The starting design is a helical minibinder of 68 residues, set against a largely helical patch of a DUF4180 domain-containing protein.

Target: MFTIKDFSGRKVIIGDDSGTLLTSERDVNDWISAAWDAEATLVVVPVSRLNEDFFQLSNRIAGGIIQKFVNYRSQLVVIGDISRWVAGSNALRDFVYEANKGREVWFLPDLDALAERLQQNSPS

Starting binder: MTPDERLRRLAARLGPQGERVLMERIEAGITPEEFDEFIRQMGHLMSPEKRAVLEEMRDVIRERAAAQ

This is the structural model for those sequences.
């Protein structure tokens, strides 16, 4: 199930906190289909919908998932507390820092942070 | 109306991401077989309305391939 919201003129789909885990590139199809159906360009995935393997960069799971969102012109936003993985991995910390400067994937603590981020980037 | 013009009008009905993604692939010369695979991966998860758009696009892509 997805919730549709508008943040500063951006239409966003938000996955429920519980449900099937997004664990592979094949799982991304459901999220992209929902985004296209809703005509939303931003897809919010709660951390509770991700396997811990997502945060272990060496297994390429995150890279594959993110690349598929990019290929389908959807921006991915991961919402939730990722501090325990960031604390244990300099590579993940650096990746998150660089990702948050771009427009492909963001890692944010909550929806209020997303709303604030999108308001700051509003073209008006 | 040319096949590419028909495809662009159809793709616009899939929303902005769908239009961009599909037209990039169509302009790169997506084959009917490749488009069938795309429908198999994505179409069953879309609304019936948008799935019907994809099916119509498949017909146009097949017509385009047959004319070459």
């Amino acid at each position: 199930m997805f919730t549709i919201k508008d943040f500063s003129g951006r239409k966003v789909i938000i996955g429920d906190d519980s449900g099937t885990l997004l664990t592979s590139e094949r799982d991304v199809n459901d999220w992209i289909s929902a985004a296209w159906d809703a005509e939303a360009t931003l897809v919010v995935v709660p951390v509770s919908r991700l396997n811990e393997d997502f945060f272990q960069l060496s297994n390429r799971i995150a890279g594959g998932i993110i690349q598929k969102f990019v290929n389908y012109r959807s921006q991915l936003v991961v919402i939730g507390d990722i501090s325990r993985w960031v604390a244990g991995s300099n590579a993940l910390r650096d990746f998150v820092y660089e990702a948050n400067k771009g427009r492909e994937v963001w890692f944010l603590p909550d929806l209020d942070a997303l709303a604030e981020r999108l308001q700051q980037n509003s073209p008006s | 109306m040319t096949p590419d013009e028909r495809l662009r009008r159809l793709a616009a009905r899939l929303g902005p991401q769908g239009e961009r993604v599909l037209m990039e692939r169509i302009e790169a010369g997506i084959t009917p077989e490749e488009f069938d695979e795309f429908i198999r991966q994505m179409g069953h998860l879309m609304s019936p309305e948008k799935r019907a758009v994809l099916e119509e696009m498949r017909d146009v892509i097949r017509e385009r391939a047959a004319a070459q």

The binder's second and third helices meet the target's aromatic Trp36 and Tyr72, with binder Val21 and Phe38 touching both rings and binder Met42 lying against the tyrosine. Binder Glu24 forms a salt bridge with target Arg73. The loop after the third helix runs along the target from Asp30 to Asp37, and binder Ser47 and Lys50 both hydrogen-bond to the latter. All structures and binding effects described here are predicted by computation, and none has been measured in a laboratory.

Each mutant is made from, and compared with, the best design so far, called the baseline.

## Gln41 to Glu

Binder Gln41, in the third helix, only grazes target Asn29. What happens when it becomes Glu?

Predicted affinity falls, and the mutant cannot be placed reliably on the target. The substitution keeps the shape but adds a negative charge, which may be unwelcome near target Asp30, though so faint a contact does not establish a cause. Gln41 stays.

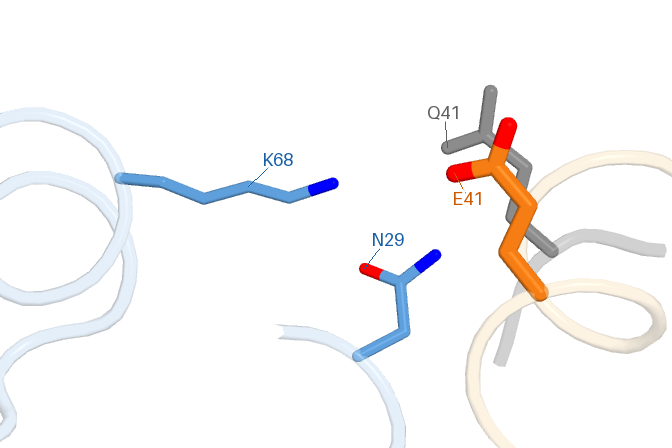
Binder Gln41 to Glu beside target Asn29 and Lys68, with the old side chain in gray, the new one in orange and target residues in blue. These views use one predicted model apiece and draw its polar contacts as dashes; the text follows the consensus of the predictions, so the two can differ.

## Arg20 to Lys

In the second helix, binder Arg20 rests against target Arg73, bringing two positive charges together. How does Lys compare?

The substitution is predicted to be neutral and is not kept. Lys20 lies against the same arginine with the same charge, so any repulsion probably persists. Elsewhere, binder Pro16 gains contact with target Glu39, while binder Met42 loses its backbone hydrogen bond to target Ser33.

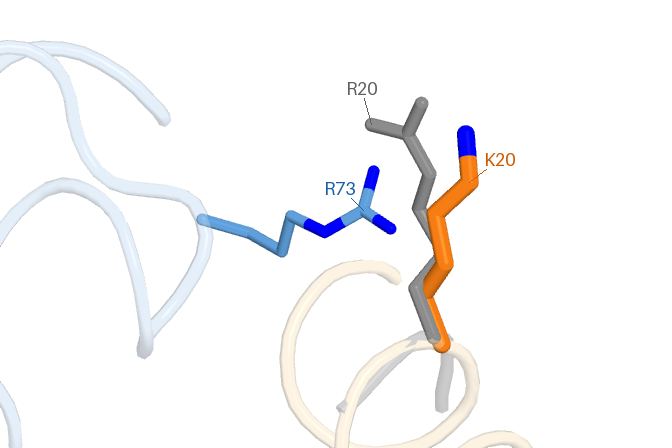
Binder Arg20 to Lys next to target Arg73.

## Leu45 to Met

Binder Leu45 sits in the loop, against target Asp30 and Ser33. Does changing it to Met matter?

Predicted binding is essentially unchanged, so Leu45 remains. Met covers the same two target residues, which suggests that either nonpolar side chain can serve here.

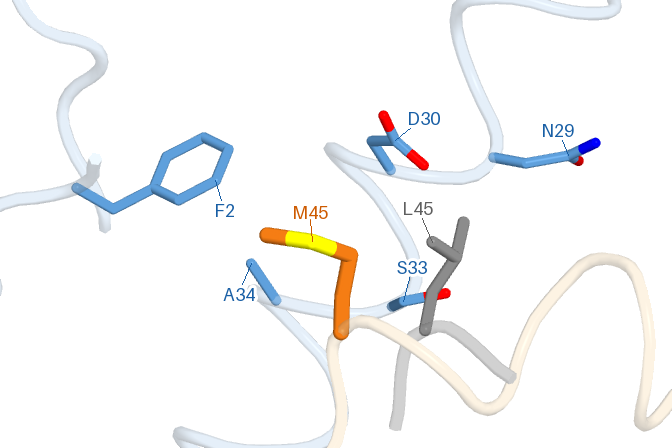
Binder Leu45 to Met among target Phe2, Asn29, Asp30, Ser33 and Ala34.

## Arg25 to Pro and Ile61 to Val

Binder Arg25, in the second helix, brushes target Asn71 and Tyr72, while binder Ile61, in the fourth, has no lasting target contact. What follows from Arg25 to Pro together with Ile61 to Val?

Predicted affinity falls sharply, and the pair is dropped. No dependable bound arrangement emerges. Proline lacks the backbone NH that a helix uses for hydrogen bonding, making it the likelier culprit, but neither substitution is tested alone.

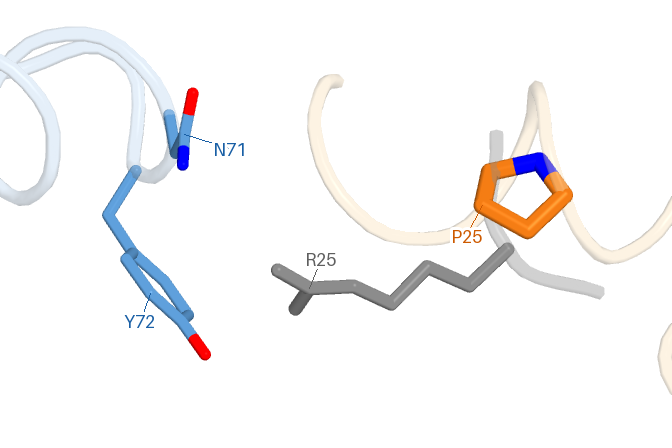
Binder Arg25 to Pro near target Asn71 and Tyr72.

## Arg25 to Tyr and Gln41 to Ala

This mutant combines Arg25 to Tyr with Gln41 to Ala. The first binder residue lightly touches target Asn71 and Tyr72, and the second target Asn29. How does it fare?

It underperforms badly in silico and is set aside. Its position on the target is uncertain, and the light original contacts explain neither the size of the loss nor which substitution causes it.

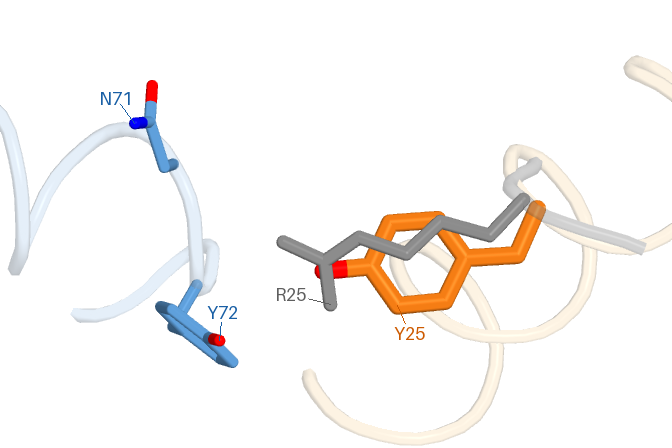
Binder Arg25 to Tyr near target Asn71 and Tyr72.

## Met46 to Trp

From the binder's loop, Met46 leans on target Trp36. What does a Trp in its place do?

It is predicted to be severely damaging, so Met46 stays. The mutant has no well-defined placement on the target. A plausible reason is that a rigid double ring cannot fit where the slim, flexible methionine lies.

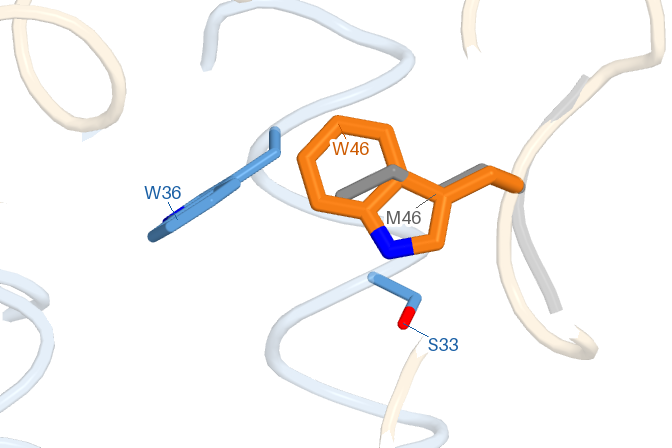
Binder Met46 to Trp, overlaid on the baseline's pose, with target Ser33 and Trp36.

## Met42 to Ile

Binder Met42, in the third helix, nestles against target Asn29, Ile32 and Tyr72 and makes a backbone hydrogen bond to target Ser33. What is the effect of Ile here?

Predicted affinity rises greatly, and this mutant becomes the baseline. Ile42 keeps those contacts while its neighbors gain some: binder His44 meets target Asn29 and Asp30, and binder Leu45 adds a backbone hydrogen bond to target Ser33. The shorter, branched side chain probably fits this partly nonpolar site more snugly, letting the adjoining loop settle against the target.

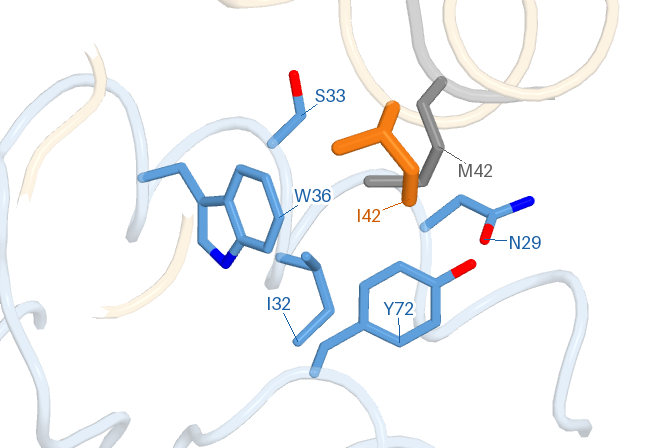
Binder Met42 to Ile among target Asn29, Ile32, Ser33, Trp36 and Tyr72.

## Ala67 to Arg

Ala67 lies near the end of the binder's fourth helix and makes no regular contact with the target. Does Arg alter anything?

The substitution is predicted to be tolerated, without gain, and is not adopted. Arg67 finds no steady partner either, presumably because it lies outside the interface.

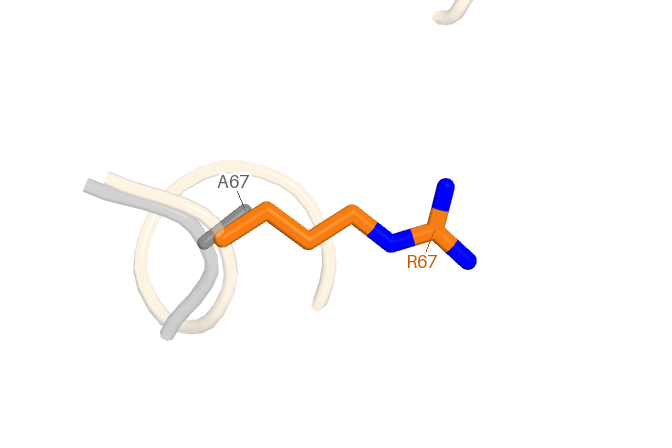
Binder Ala67 to Arg, with no target residue near enough to draw.

## Phe38 to Leu

Binder Phe38, in the third helix, presses against target Trp36 and Tyr72. What happens when Leu replaces its ring?

Predicted binding is about the same, and the baseline keeps Phe38. Leu38 only skims target Tyr72. Binder Arg25 trades contact with that tyrosine for a hydrogen bond to the backbone of target Asn71, and binder His44 loses contact with target Asp30. The new bond may offset the lost packing, or the ring may contribute less than its position suggests.

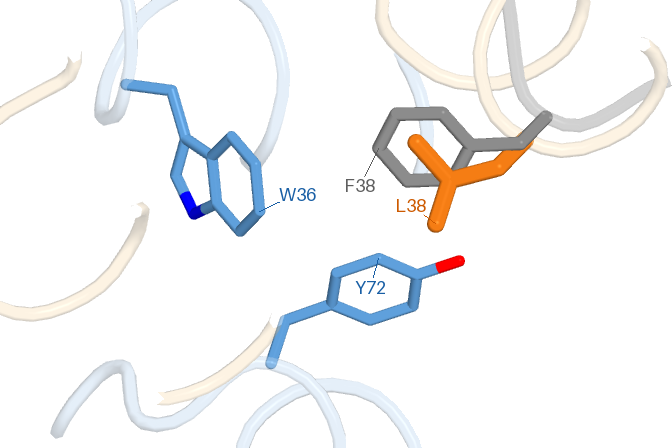
Binder Phe38 to Leu beside target Trp36 and Tyr72.

## Glu27 to Asp

Binder Glu27 belongs to the second helix but has no persistent target contact. What comes of shortening it to Asp?

The change is predicted to be neutral, and Glu27 is retained. Asp keeps the charge and likewise stays clear of the target, which probably leaves the interface undisturbed.

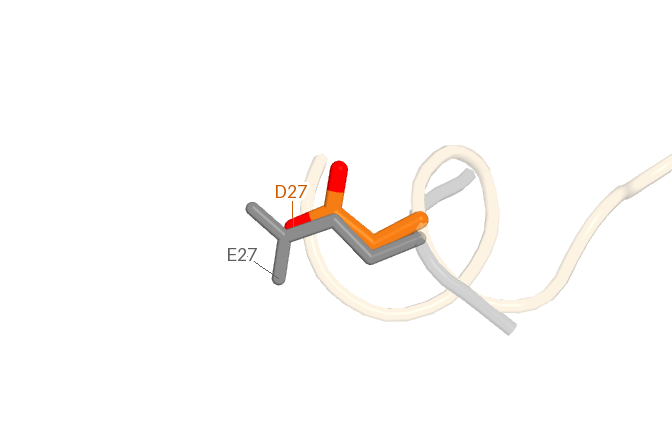
Binder Glu27 to Asp, with no target residue within drawing range.

## Gln41 to Thr and Lys50 to Tyr

In the baseline, Lys50 of the binder's fourth helix lies against target Asp37 and Glu39, hydrogen-bonding to the backbone of the first and forming a salt bridge with the second. Binder Gln41 still grazes target Asn29. How do Gln41 to Thr and Lys50 to Tyr perform together?

Predicted binding is greatly reduced, and both are discarded. No reliable complex is obtained. Tyr cannot supply a positive charge to this acidic patch, a likely cost, although Thr41 may share the blame.

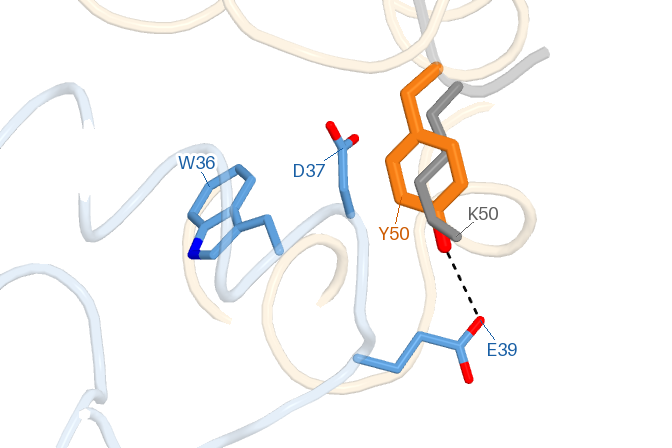
Binder Lys50 to Tyr with target Trp36, Asp37 and Glu39.

## Ile26 to Val and Gln41 to Arg

Binder Ile26, in the second helix, has no steady partner on the target, and binder Gln41 just reaches target Asn29. What results from Ile26 to Val plus Gln41 to Arg?

The pair is predicted to be deleterious, so the baseline stands. Val26 remains off the target, while Arg41 brushes target Asn29 and Tyr72. These contacts do not account for the decline, which could come from either substitution.

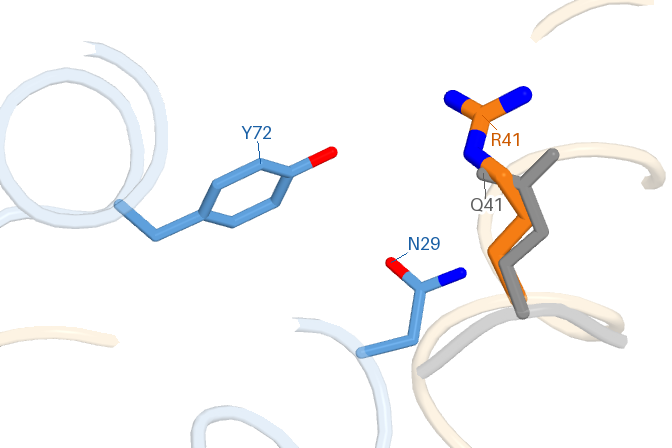
Binder Gln41 to Arg near target Asn29 and Tyr72.

## Arg13 to Met

Arg13, in the binder's first helix, makes glancing contact with target Glu39. Does an uncharged Met behave differently?

Predicted affinity holds roughly level, and Arg13 stays. Met touches the glutamate just as lightly, suggesting that the opposite charges contribute little here.

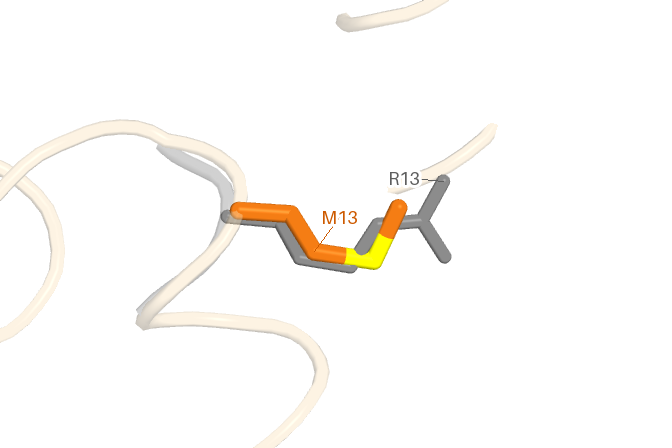
Binder Arg13 to Met, with no target residue close enough to show.

## Gly18 to Val and Arg20 to Lys

In the second helix, binder Gly18 scarcely reaches target Trp36, and binder Arg20 lies against target Arg73. What do Gly18 to Val and Arg20 to Lys do in combination?

The mutant outperforms the baseline in silico, and both substitutions are carried forward. Val18 now rests on target Trp36, while Lys20 keeps the old contact. Binder Gln17 leaves that tryptophan and shifts its hydrogen bond from the backbone of target Ala40 to that of target Arg73. Binder Leu45 gains target Ala34, and binder His44 loses target Asn29.

Since Lys20 alone is neutral in the starting design, Val18 is the likelier source of the gain. It offers nonpolar surface to the tryptophan ring, where glycine has no side chain to offer.

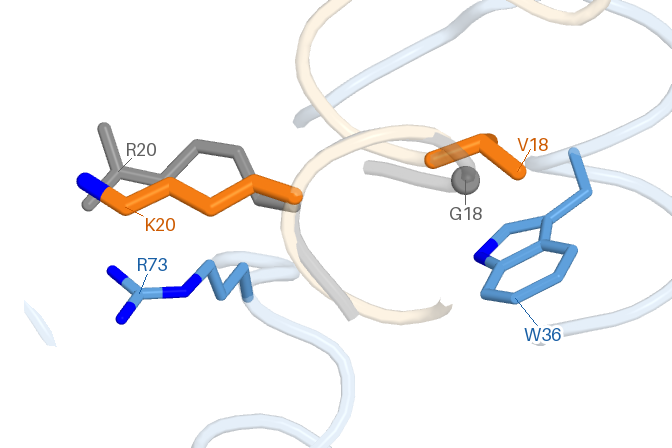
Binder Gly18 to Val and Arg20 to Lys with target Trp36 and Arg73.

## Gly15 to Gln

Binder Gly15, in the loop between the first two helices, lightly touches target Glu39. What if it becomes Gln?

Predicted affinity falls steeply, and Gly15 is kept. The mutant finds no convincing position on the target. The turn may need backbone angles that glycine adopts most easily, or there may be no room for a side chain.

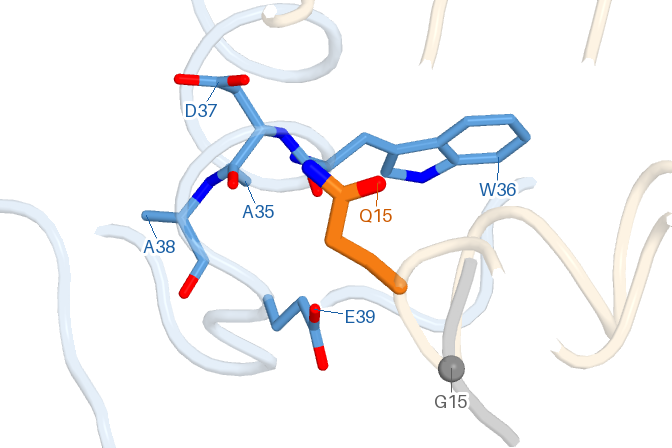
Binder Gly15 to Gln, overlaid on the baseline's pose, with target residues Ala35 through Glu39.

## Ile42 to Val

Binder Ile42 now contacts target Asn29, Ile32, Trp36 and Tyr72, with a backbone hydrogen bond to target Ser33. How does Val, one carbon smaller, compare?

Predicted binding is reduced, so Ile42 remains. Val42 loses target Asn29 but keeps the rest, and binder His44 picks up that asparagine. Branching alone seems insufficient, as the extra carbon of Ile probably helps fill the site.

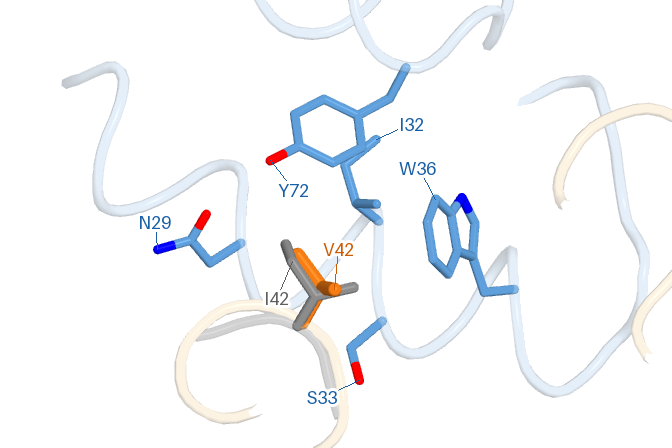
Binder Ile42 to Val among target Asn29, Ile32, Ser33, Trp36 and Tyr72.

## Gln41 to His and Ile42 to Gln

Binder Gln41 skims target Asn29, while binder Ile42 sits among target Asn29, Ile32, Trp36 and Tyr72. What is the outcome of Gln41 to His with Ile42 to Gln?

The combination is predicted to be strongly deleterious and is rejected. His41 settles against target Asn29, and Gln42 hydrogen-bonds to that residue while keeping both aromatic contacts and the backbone bond to target Ser33. However, it loses target Ile32, and binder Leu45 loses target Ala34. Placing a polar amide among nonpolar groups may cost more than the new bond repays, though the effect of His41 cannot be separated.

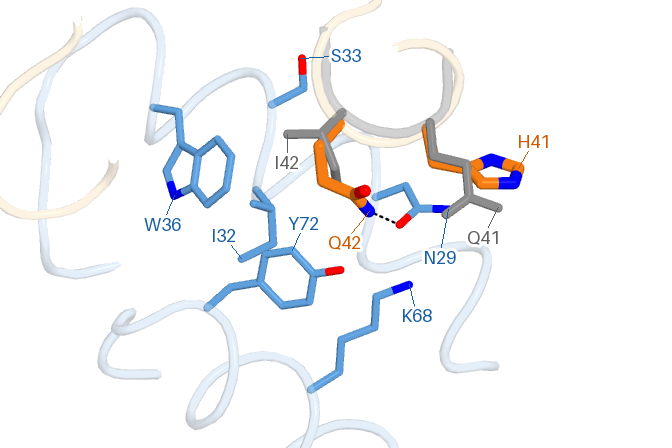
Binder Gln41 to His and Ile42 to Gln with target Asn29, Ile32, Ser33, Trp36, Lys68 and Tyr72.

## Glu24 to Tyr

Binder Glu24, in the second helix, forms a salt bridge with target Arg73. What happens with Tyr there?

The mutant underperforms by a wide margin in silico, and Glu24 stays. Tyr24 makes no lasting target contact. Binder His44 gains target Asn29 and binder Ser47 adds a hydrogen bond to target Asp37, while binder Leu45 loses target Ala34. The missing salt bridge is the probable cause, especially with the positive binder Lys20 close to the same arginine.

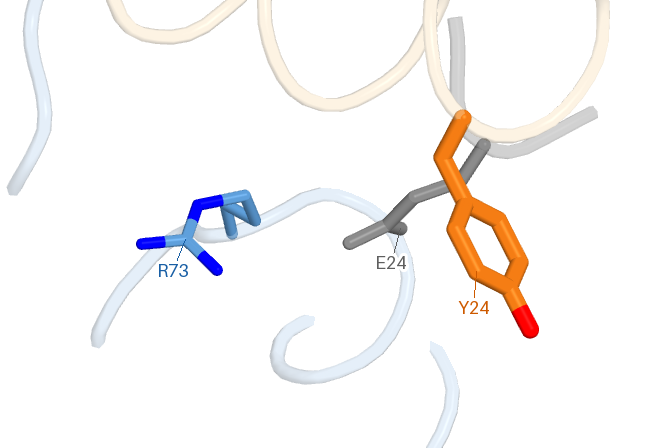
Binder Glu24 to Tyr next to target Arg73.

## What the predictions favor

The best design overall carries Gly18 to Val, Arg20 to Lys and Met42 to Ile. Its predicted binding is greatly improved over the start, and its interface is modelled with confidence.

Final binder: MTPDERLRRLAARLGPQVEKVLMERIEAGITPEEFDEFIRQIGHLMSPEKRAVLEEMRDVIRERAAAQ

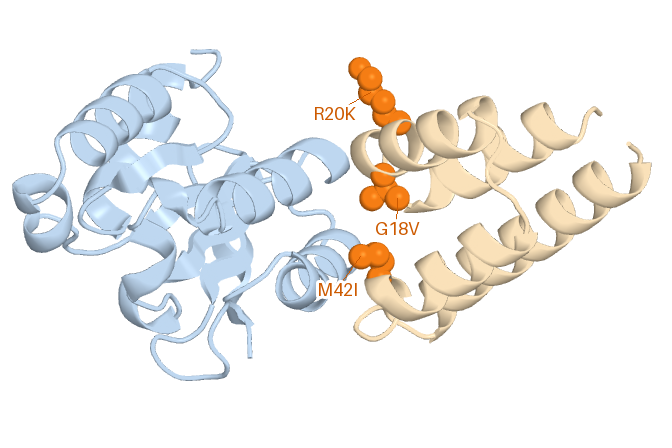
The whole final complex, with the target in pale blue, the binder in pale orange and the side chains that differ from the start as orange spheres.

The predictions favor close nonpolar cover of target Trp36, supplied by binder Val18, Val21, Leu22, Phe38, Ile42 and Met46, several of which also reach target Tyr72. Fit appears especially important at binder position 42, where Ile does better than either Met or Val. A small nonpolar side chain appears preferable to Gly at binder position 18, while position 38 accepts Leu and position 45 accepts Met.

Around that center, the predictions favor complementary charges: an acid at binder position 24 for target Arg73, and probably Lys at position 50 for target Asp37 and Glu39. Backbone hydrogen bonds link binder positions 42 and 45 to target Ser33, and position 47 to target Asp37. Binder position 20 takes Arg or Lys, and the substitutions tried at 13, 27 and 67 make little difference.

In the binder, the predictions argue against a bulky ring at position 46, Tyr at 24, Glu at 41 and replacing the loop's Gly15 with Gln. Paired substitutions give less direct warnings against a polar residue at 42, Pro or Tyr at 25, and Tyr at 50. Every mutant that alters binder Gln41 underperforms in silico, so it is best left in place, however light its contact looks.